Q: The target is an anti-anti-sigma factor from Actinoplanes, or possibly one domain of it: MPGSRLHVRSRHTWIGGFRIAVVQVSGDVDADGVQVLRAALLHALGRDAVVRCDLSGVGFFGAAGANTLAAAGLQAVEAGRRLELCGVHGVTRRVLVIAGLDRVLPIVE

The starting binder is a nanobody: DVQLVESGGGLVQPGGSLRLSCAASESISNIPISAWYRQGPGEQRELVAVILLGGFTYYADSVKGRFTISRDNAKNMVYLLMSNLRPEDTAVYYCNRNFGVPWGQGTQVTVSS

Modelled complex:
């Protein structure tokens, strides 16, 4: 499909008694949908000390996605919070490496 | 550690332009994230603009269309070109790299009629 619409779903999980916000992303992360992702990440970072962005459901991922993750990561640091990535694969990993974000954002799993 | 020095601030009338500079103590060609922040009187520091290694850029909504971030790897410089300045843009402007780099002294931008 040329444009799987970006869908973002938030949930919580518990690790060692600590609550972690999980922002699950599916579909294409492009300029048209990326503001939904940005809003979800910033909302979660305003409520939770650790936010995990799950990219496992992402099809397309480009510059708009990389920029959004970088900006959210910078804002997390300003707030004393943590943004982590998981489900990083294929094209998503390649774009993160090109942008250098794999060296500065925690990727877990 | 990369040391950063901001410059280029000053007093400017509304509608005016300024170019801020951020000089790095070492090569920026391998620095994934370069960013400009600002802090107005009595306010929290806010992110203004970001540029990544791939040349990807991000702008806060309040400055989108008026500000341009760029980098010059040969000169180890990151720039913020500010156009159509407004009194609300009055702040101390800081540059920073990657998470956790200590803040510099910043450069004051004052927009007043």

Where does it sit?

A: On a mostly helical surface that includes the target's Ala63 to Glu78 and Val95 to Leu105. Numbering runs sequentially along each chain, not by an antibody scheme. The structures and binding effects here are computed predictions, plausible but never measured. Each design is compared with the reference, the best one so far.

Q: In the binder's CDR2, Leu52 rests against target Ala66, Ala70, Ala99 and Leu101. Does Leu52→Phe compromise binding?

A: Yes, predicted binding is compromised, and the swap is dropped. The design has no reliable pose, so its contacts are unknown. A rigid ring may be too bulky here.

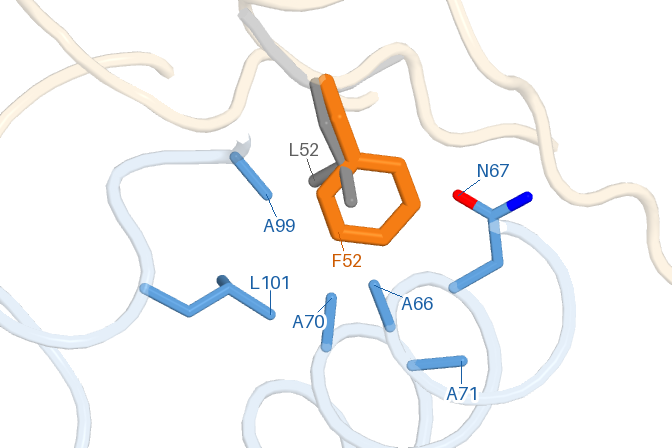
Leu52→Phe laid onto the earlier pose near target Ala66, Ala70, Ala99 and Leu101, with the old side chain gray, the new one orange and the target's residues blue. These views use one predicted model apiece and draw its polar contacts as dashes; a bond that most other predictions lack is treated as absent in the text.

Q: In CDR1, Asn30 grazes target Arg103, and Ile33 touches target Leu74, Leu101 and Val104. Is my colleague right that Asn30→Asp + Ile33→Leu binds more poorly?

A: No, it is predicted to bind more strongly and becomes the reference. Asp30 makes a backbone hydrogen bond to target Arg103, while Leu33 keeps only Leu74. A negative charge near arginine plausibly helps, but neither swap can be credited alone.

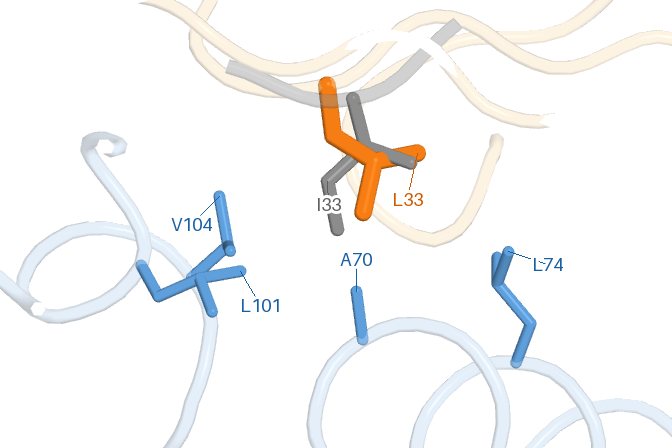
Ile33→Leu beside target Leu74, Leu101 and Val104.

Q: Phe99 in CDR3 lies against target Gly73, Leu74, Val77, Val104 and Leu105. Does Phe99→Met lose or gain affinity?

A: It gains predicted affinity and is kept. Met99 touches the same residues, although Asp30 loses its hydrogen bond. The contacts don't explain the gain; perhaps a flexible chain fits this hydrophobic patch more comfortably than a ring.

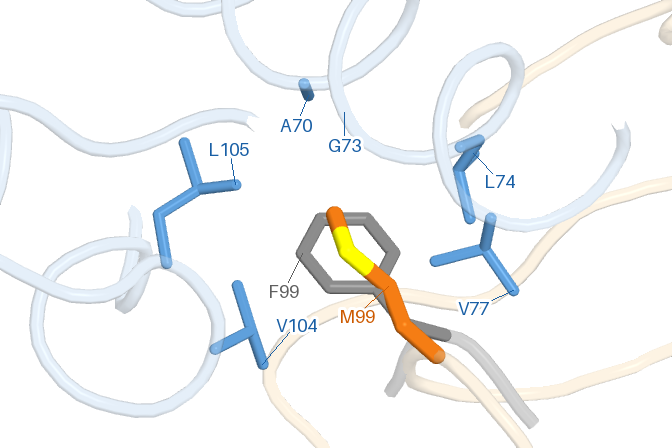
Phe99→Met among target Gly73, Leu74, Val77, Val104 and Leu105.

Q: Leu52 now touches target Ala70, Ala99 and Leu101, and Gly54, also in CDR2, hardly reaches target Ile98. Is Leu52→Met + Gly54→His a poorer binder?

A: No, it is modelled as a better one, and both swaps stay. Met52 adds target Asn67, while His54 leans on target Ile98 and hydrogen-bonds to its backbone. Binder Leu53 and Phe56 gain contacts too, though Tyr58 loses target Asn67. The pair probably seats CDR2 more fully.

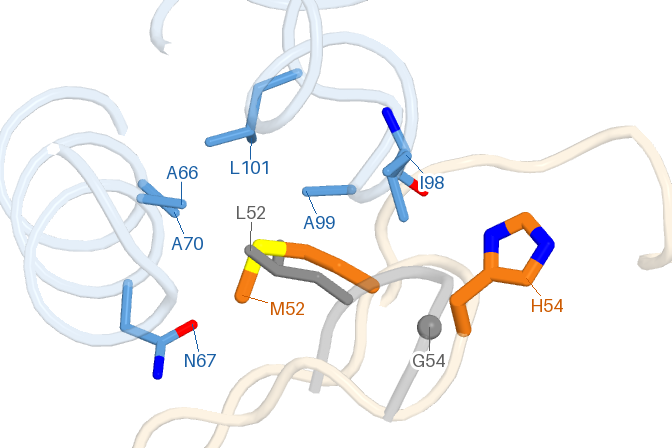
Leu52→Met + Gly54→His with target Asn67, Ala70, Ile98, Ala99 and Leu101.

Q: Met52 covers target Asn67, Ala70, Ala99 and Leu101, and Tyr58 in CDR2 touches target Ala71. Could Met52→Arg + Tyr58→Ser cost the binder some grip?

A: Yes, the predicted grip loosens greatly, so the reference stands. No trustworthy pose emerges. Putting a charge on a largely nonpolar patch could be responsible, as could removing the tyrosine ring.

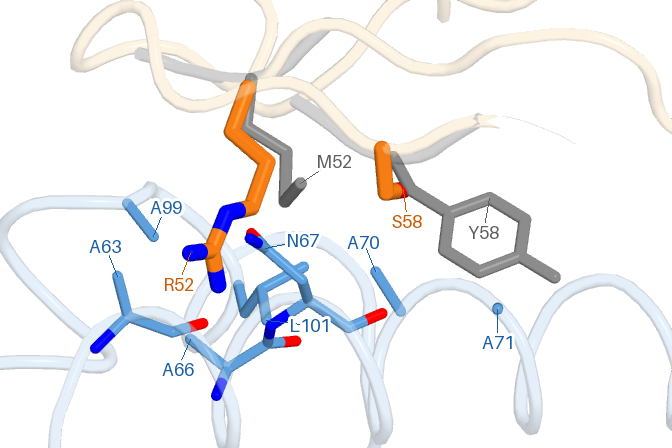
Met52→Arg + Tyr58→Ser laid onto the earlier pose near target Asn67, Ala70, Ala71 and Leu101.

Q: Val101 in the binder's CDR3 has no lasting contact with the target. Does Val101→Pro compromise binding?

A: Yes, in the prediction it does, and valine stays. Pro101 makes no steady contact either, but binder Met99 loses target Gly73 and Leu105, and binder Asn98 loses target Val104. Proline restricts the backbone and may pull the loop out of position.

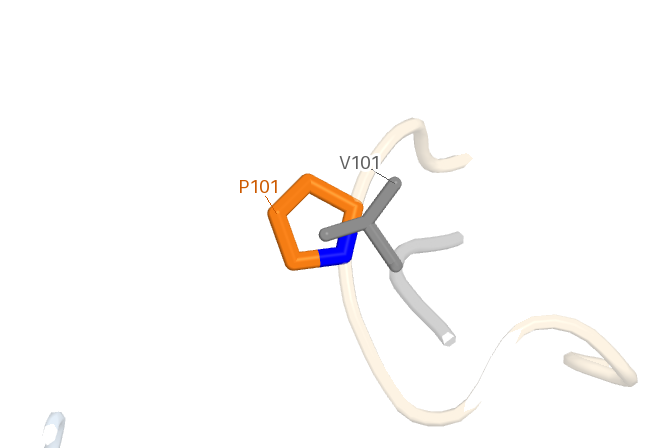
Val101→Pro, with no target residue close enough to draw.

Q: The binder's neighbouring Gly100 also lacks a steady contact. My colleague expects Gly100→Gln to bind more poorly. Is that so?

A: No, computed binding is stronger, making this the reference. Gln100 itself stays off the target. However, binder Ala35 and framework Tyr37 now meet target Leu74, with Tyr37 hydrogen-bonding to its backbone. Tyr37 gives up target Glu78, and Asn98 gives up target Val104. The benefit seems indirect, perhaps from a less floppy loop.

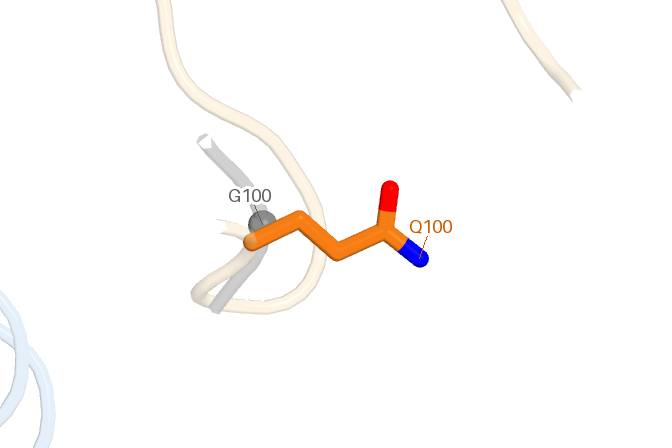
Gly100→Gln, with no target residue near enough to show.

Q: Leu33 touches target Leu74 and Val104, and His54 sits against target Ile98. Does Leu33→Ile + His54→Phe gain or lose affinity?

A: It loses predicted affinity and is set aside. Ile33 misses target Leu74, while Phe54 still meets Ile98. Target Val104 trades binder Pro32 for Asn98. The lost Leu74 contact may matter, or phenylalanine's inability to hydrogen-bond through its side chain.

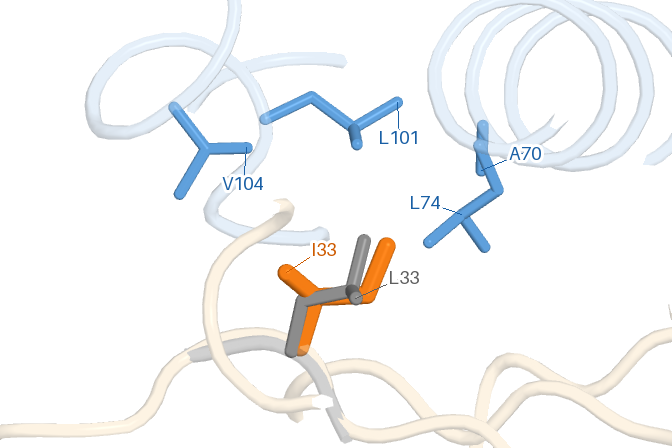
Leu33→Ile near target Leu74 and Val104.

Q: Tyr58 touches target Asn67 and Ala71, while Asn98 in CDR3 only brushes target Val104. Is Tyr58→His + Asn98→Asp a poorer binder?

A: Yes, it is predicted to be much poorer, and neither swap is kept. His58 retains both partners and Asp98 settles against target Val104, so the contacts offer little explanation. A charge beside valine may be costly, or histidine may replace the larger ring badly.

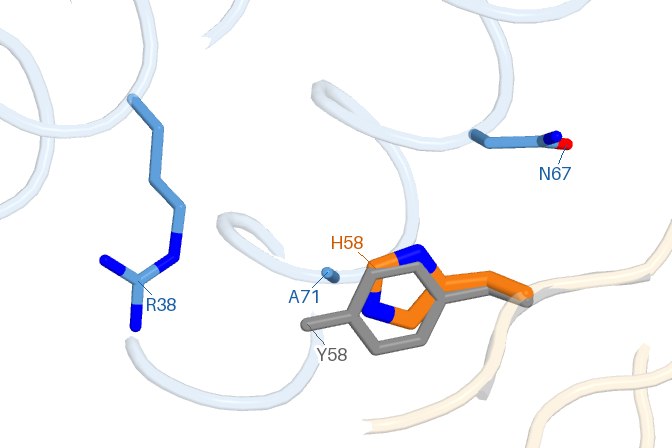
Tyr58→His with target Arg38, Asn67 and Ala71.

Q: With Leu33 on target Leu74 and Val104, and Tyr58 on target Asn67 and Ala71, could Leu33→Ile + Tyr58→Ala cost some grip?

A: Yes, the modelled grip loosens, and the reference holds. Ile33 keeps both partners and binder Asn98 gains target Val104, but Ala58 no longer reaches target Ala71. The missing ring is a plausible cause, though isoleucine may contribute.

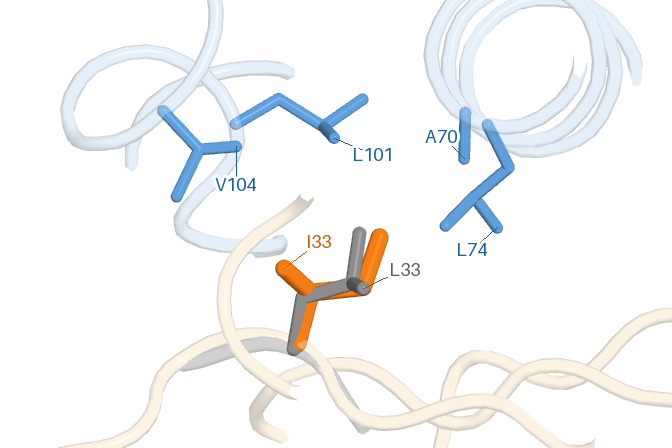
Leu33→Ile alongside target Ala70, Leu74 and Val104.

Q: Phe56 in CDR2 spans target Ala63, Ala66, Val95, Ile98 and Ala99. Asn96 in CDR3 skims target Leu74. Does Phe56→Leu + Asn96→Arg compromise binding?

A: Yes, severely by prediction, so both are discarded. Leu56 keeps only target Ala63. Arg96 forms a salt bridge with target Glu78, which binder Tyr37 and Trp103 also touch, but Ala35 and Tyr37 lose target Leu74. The new charge pair apparently cannot repay the losses at two hydrophobic patches.

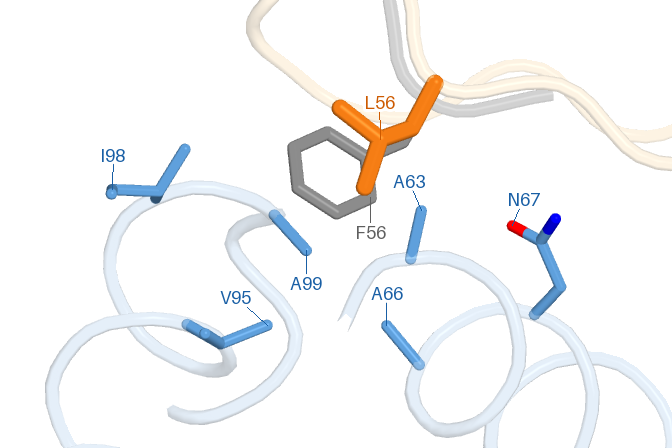
Phe56→Leu among target Ala63, Ala66, Val95, Ile98 and Ala99.

Q: Thr57 in CDR2 makes a backbone hydrogen bond to target Asn67. Does Thr57→His bind more poorly, as my colleague suspects?

A: No, it is expected to bind more strongly and becomes the reference. His57 keeps that bond, while binder Tyr58 loses target Asn67. Nothing in these contacts accounts for the improvement.

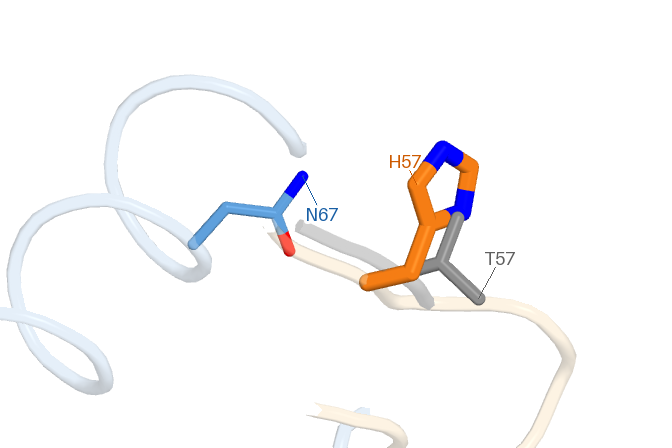
Thr57→His next to target Asn67.

Q: Leu53 in CDR2 touches target Ala99 and Gly100, with a backbone-to-backbone hydrogen bond to Ala99. Does Leu53→Trp lose or gain affinity?

A: Neither: predicted affinity is about the same, so leucine stays. Trp53 keeps those interactions and reaches target Arg103, and binder Phe56 adds target Asn67. However, His54 loses its hydrogen bond to target Ile98. The gains and the loss may cancel.

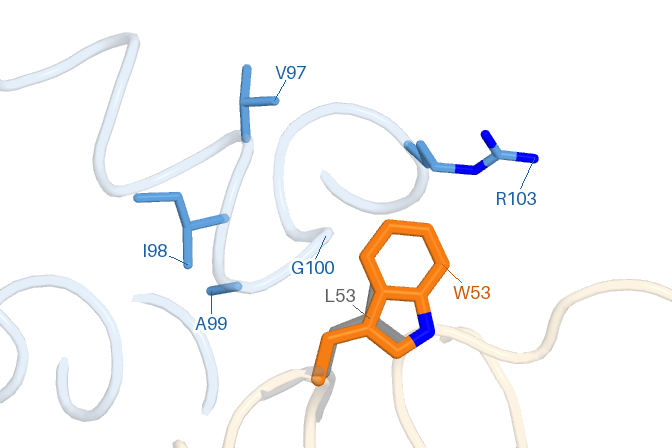
Leu53→Trp near target Ile98, Ala99, Gly100 and Arg103.

Q: In CDR1, Leu33 and Ala35 both touch target Leu74, and Leu33 also meets target Val104. Is Leu33→Ile + Ala35→Phe a poorer binder?

A: Yes, far poorer in the prediction, and it is dropped. Both positions keep their partners, so the contacts reveal no cause. Other designs carrying Ile33 suffer less, which hints that a ring crowds position 35, without proving it.

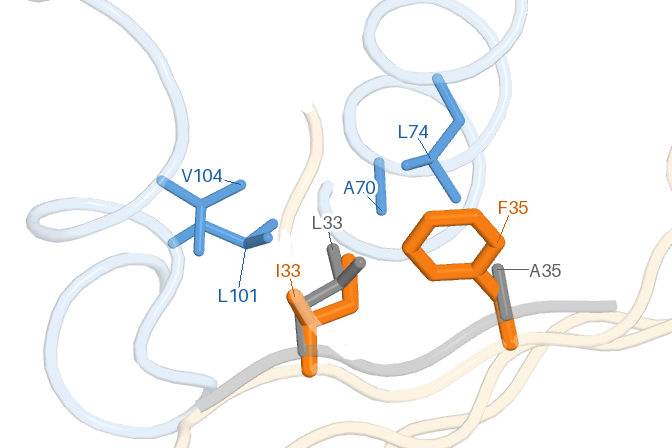
Leu33→Ile by target Leu74, Leu101 and Val104.

Q: Could Leu33→Glu alone, where leucine meets target Leu74 and Val104, cost the binder some grip?

A: Yes, the computed grip loosens sharply, and leucine remains. The pose is too uncertain to read contacts from. Burying a carboxylate between hydrophobic side chains would probably strip it of water without supplying a partner.

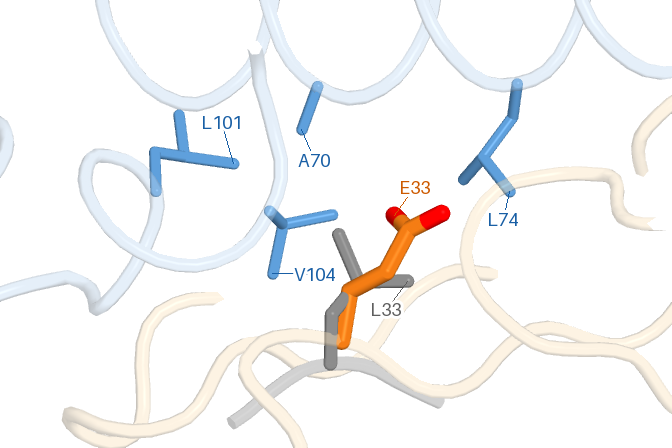
Leu33→Glu laid onto the earlier pose near target Leu74 and Val104.

Q: Leu33 has those same partners, and Tyr58 now touches just target Ala71. Does Leu33→Phe + Tyr58→His compromise binding?

A: Yes, predicted binding is badly compromised, and the reference is unchanged. Phe33 keeps target Leu74 and adds Ala70 and Leu101, but loses Val104. His58 trades target Ala71 for Asn67. Phenylalanine may be too large, although both designs containing His58 fare very poorly, so either swap could be at fault.

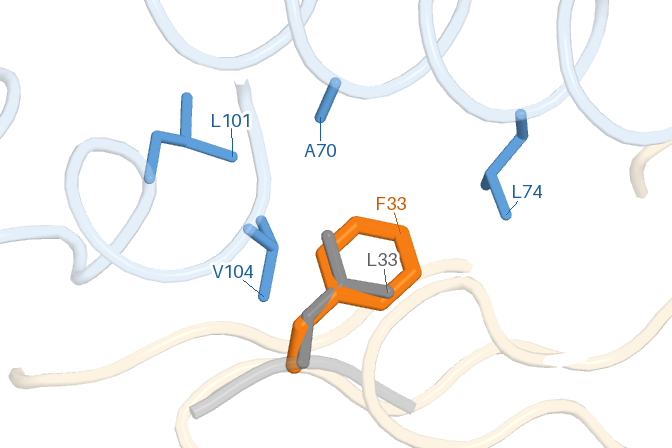
Leu33→Phe among target Ala70, Leu74, Leu101 and Val104.

Q: My colleague thinks Phe56→Asn, replacing the ring against target Ala63, Ala66, Val95, Ile98 and Ala99, binds more poorly. Is that true?

A: Yes, the predictions make it far weaker, and phenylalanine stays. Asn56 only grazes target Ala63, Asn67 and Ala99. This swap comes alone, so the loss traces to position 56, where a small polar side chain presumably leaves the hydrophobic patch uncovered.

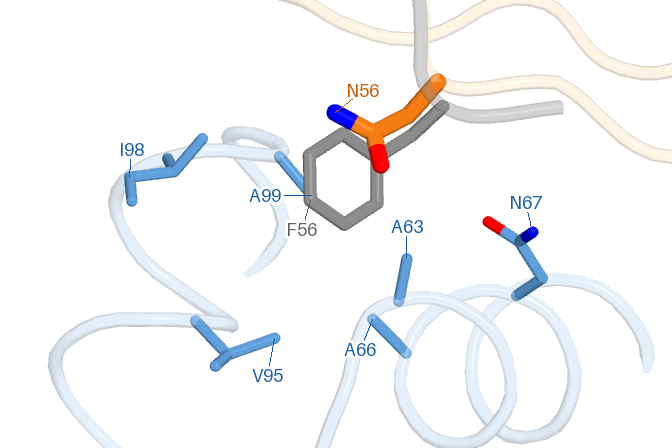
Phe56→Asn near target Ala63, Asn67, Ile98 and Ala99.

Q: Asp30 now forms a salt bridge with target Arg103, and Phe56 covers that same patch. Does Asp30→Asn + Phe56→Tyr lose or gain affinity?

A: It loses predicted affinity and is not kept. Asn30 has no lasting target contact, whereas Tyr56 retains all of phenylalanine's partners. The lost salt bridge is the likelier cause, though the added hydroxyl may also carry a cost.

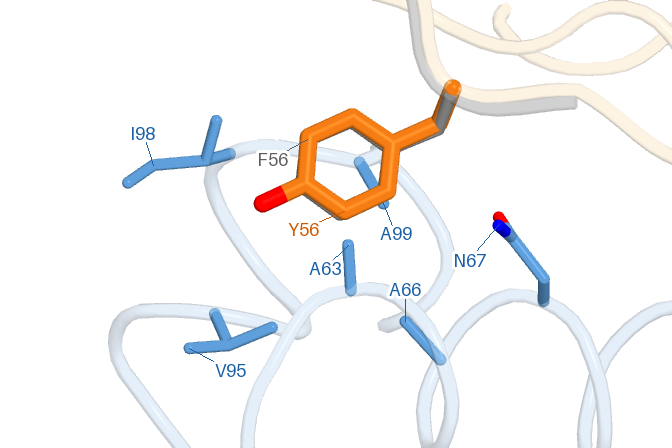
Phe56→Tyr with target Ala63, Ala66, Val95, Ile98 and Ala99.

Q: Which design is best overall?

A: The one carrying Asn30→Asp + Ile33→Leu + Leu52→Met + Gly54→His + Thr57→His + Phe99→Met + Gly100→Gln. It is predicted to bind far better than the starting nanobody, with a confidently modelled interface.

Its sequence is: DVQLVESGGGLVQPGGSLRLSCAASESISDIPLSAWYRQGPGEQRELVAVIMLHGFHYYADSVKGRFTISRDNAKNMVYLLMSNLRPEDTAVYYCNRNMQVPWGQGTQVTVSS

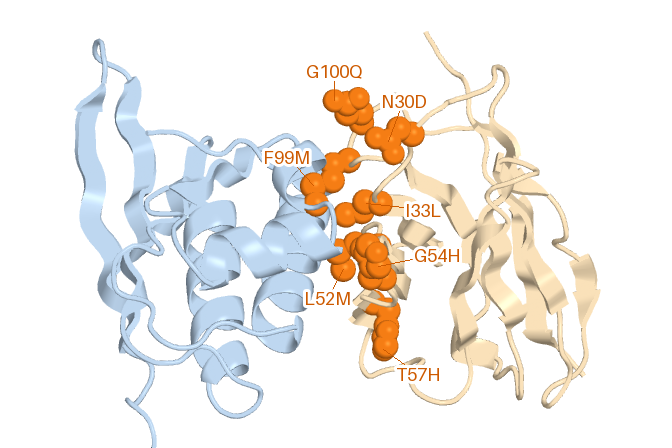
The whole final complex, with the target pale blue, the binder pale orange and side chains that differ from the start as orange spheres.

Q: What does this target want from a binder?

A: The predictions favor well-fitted hydrophobic cover. Target Leu74 is central, surrounded by binder Leu33, Ala35, Tyr37, Leu47, Val50 and Met99. Flexible methionine suits position 99 and, alongside His54, position 52. Position 56 appears to need an aromatic ring across the target's Ala63, Ala66, Val95, Ile98 and Ala99. Tyr58 seems worth keeping against target Ala71, though it is never changed alone.

Around that cover, the favored design has Asp30 paired with target Arg103 and framework Arg45 paired with target Glu78. Binder Tyr37, Leu53 and His54 hydrogen-bond to the target's backbone, and the backbone bond between position 57 and target Asn67 persists. His57 and Gln100 improve predicted binding without new contacts of their own.

The predictions argue against a charge at binder position 33, phenylalanine at 52, a small polar residue at 56 and proline at 101. With less certainty, since they come paired with other swaps, they also disfavor bulky rings at 33 and 35, arginine at 52 or 96, and aspartate at 98.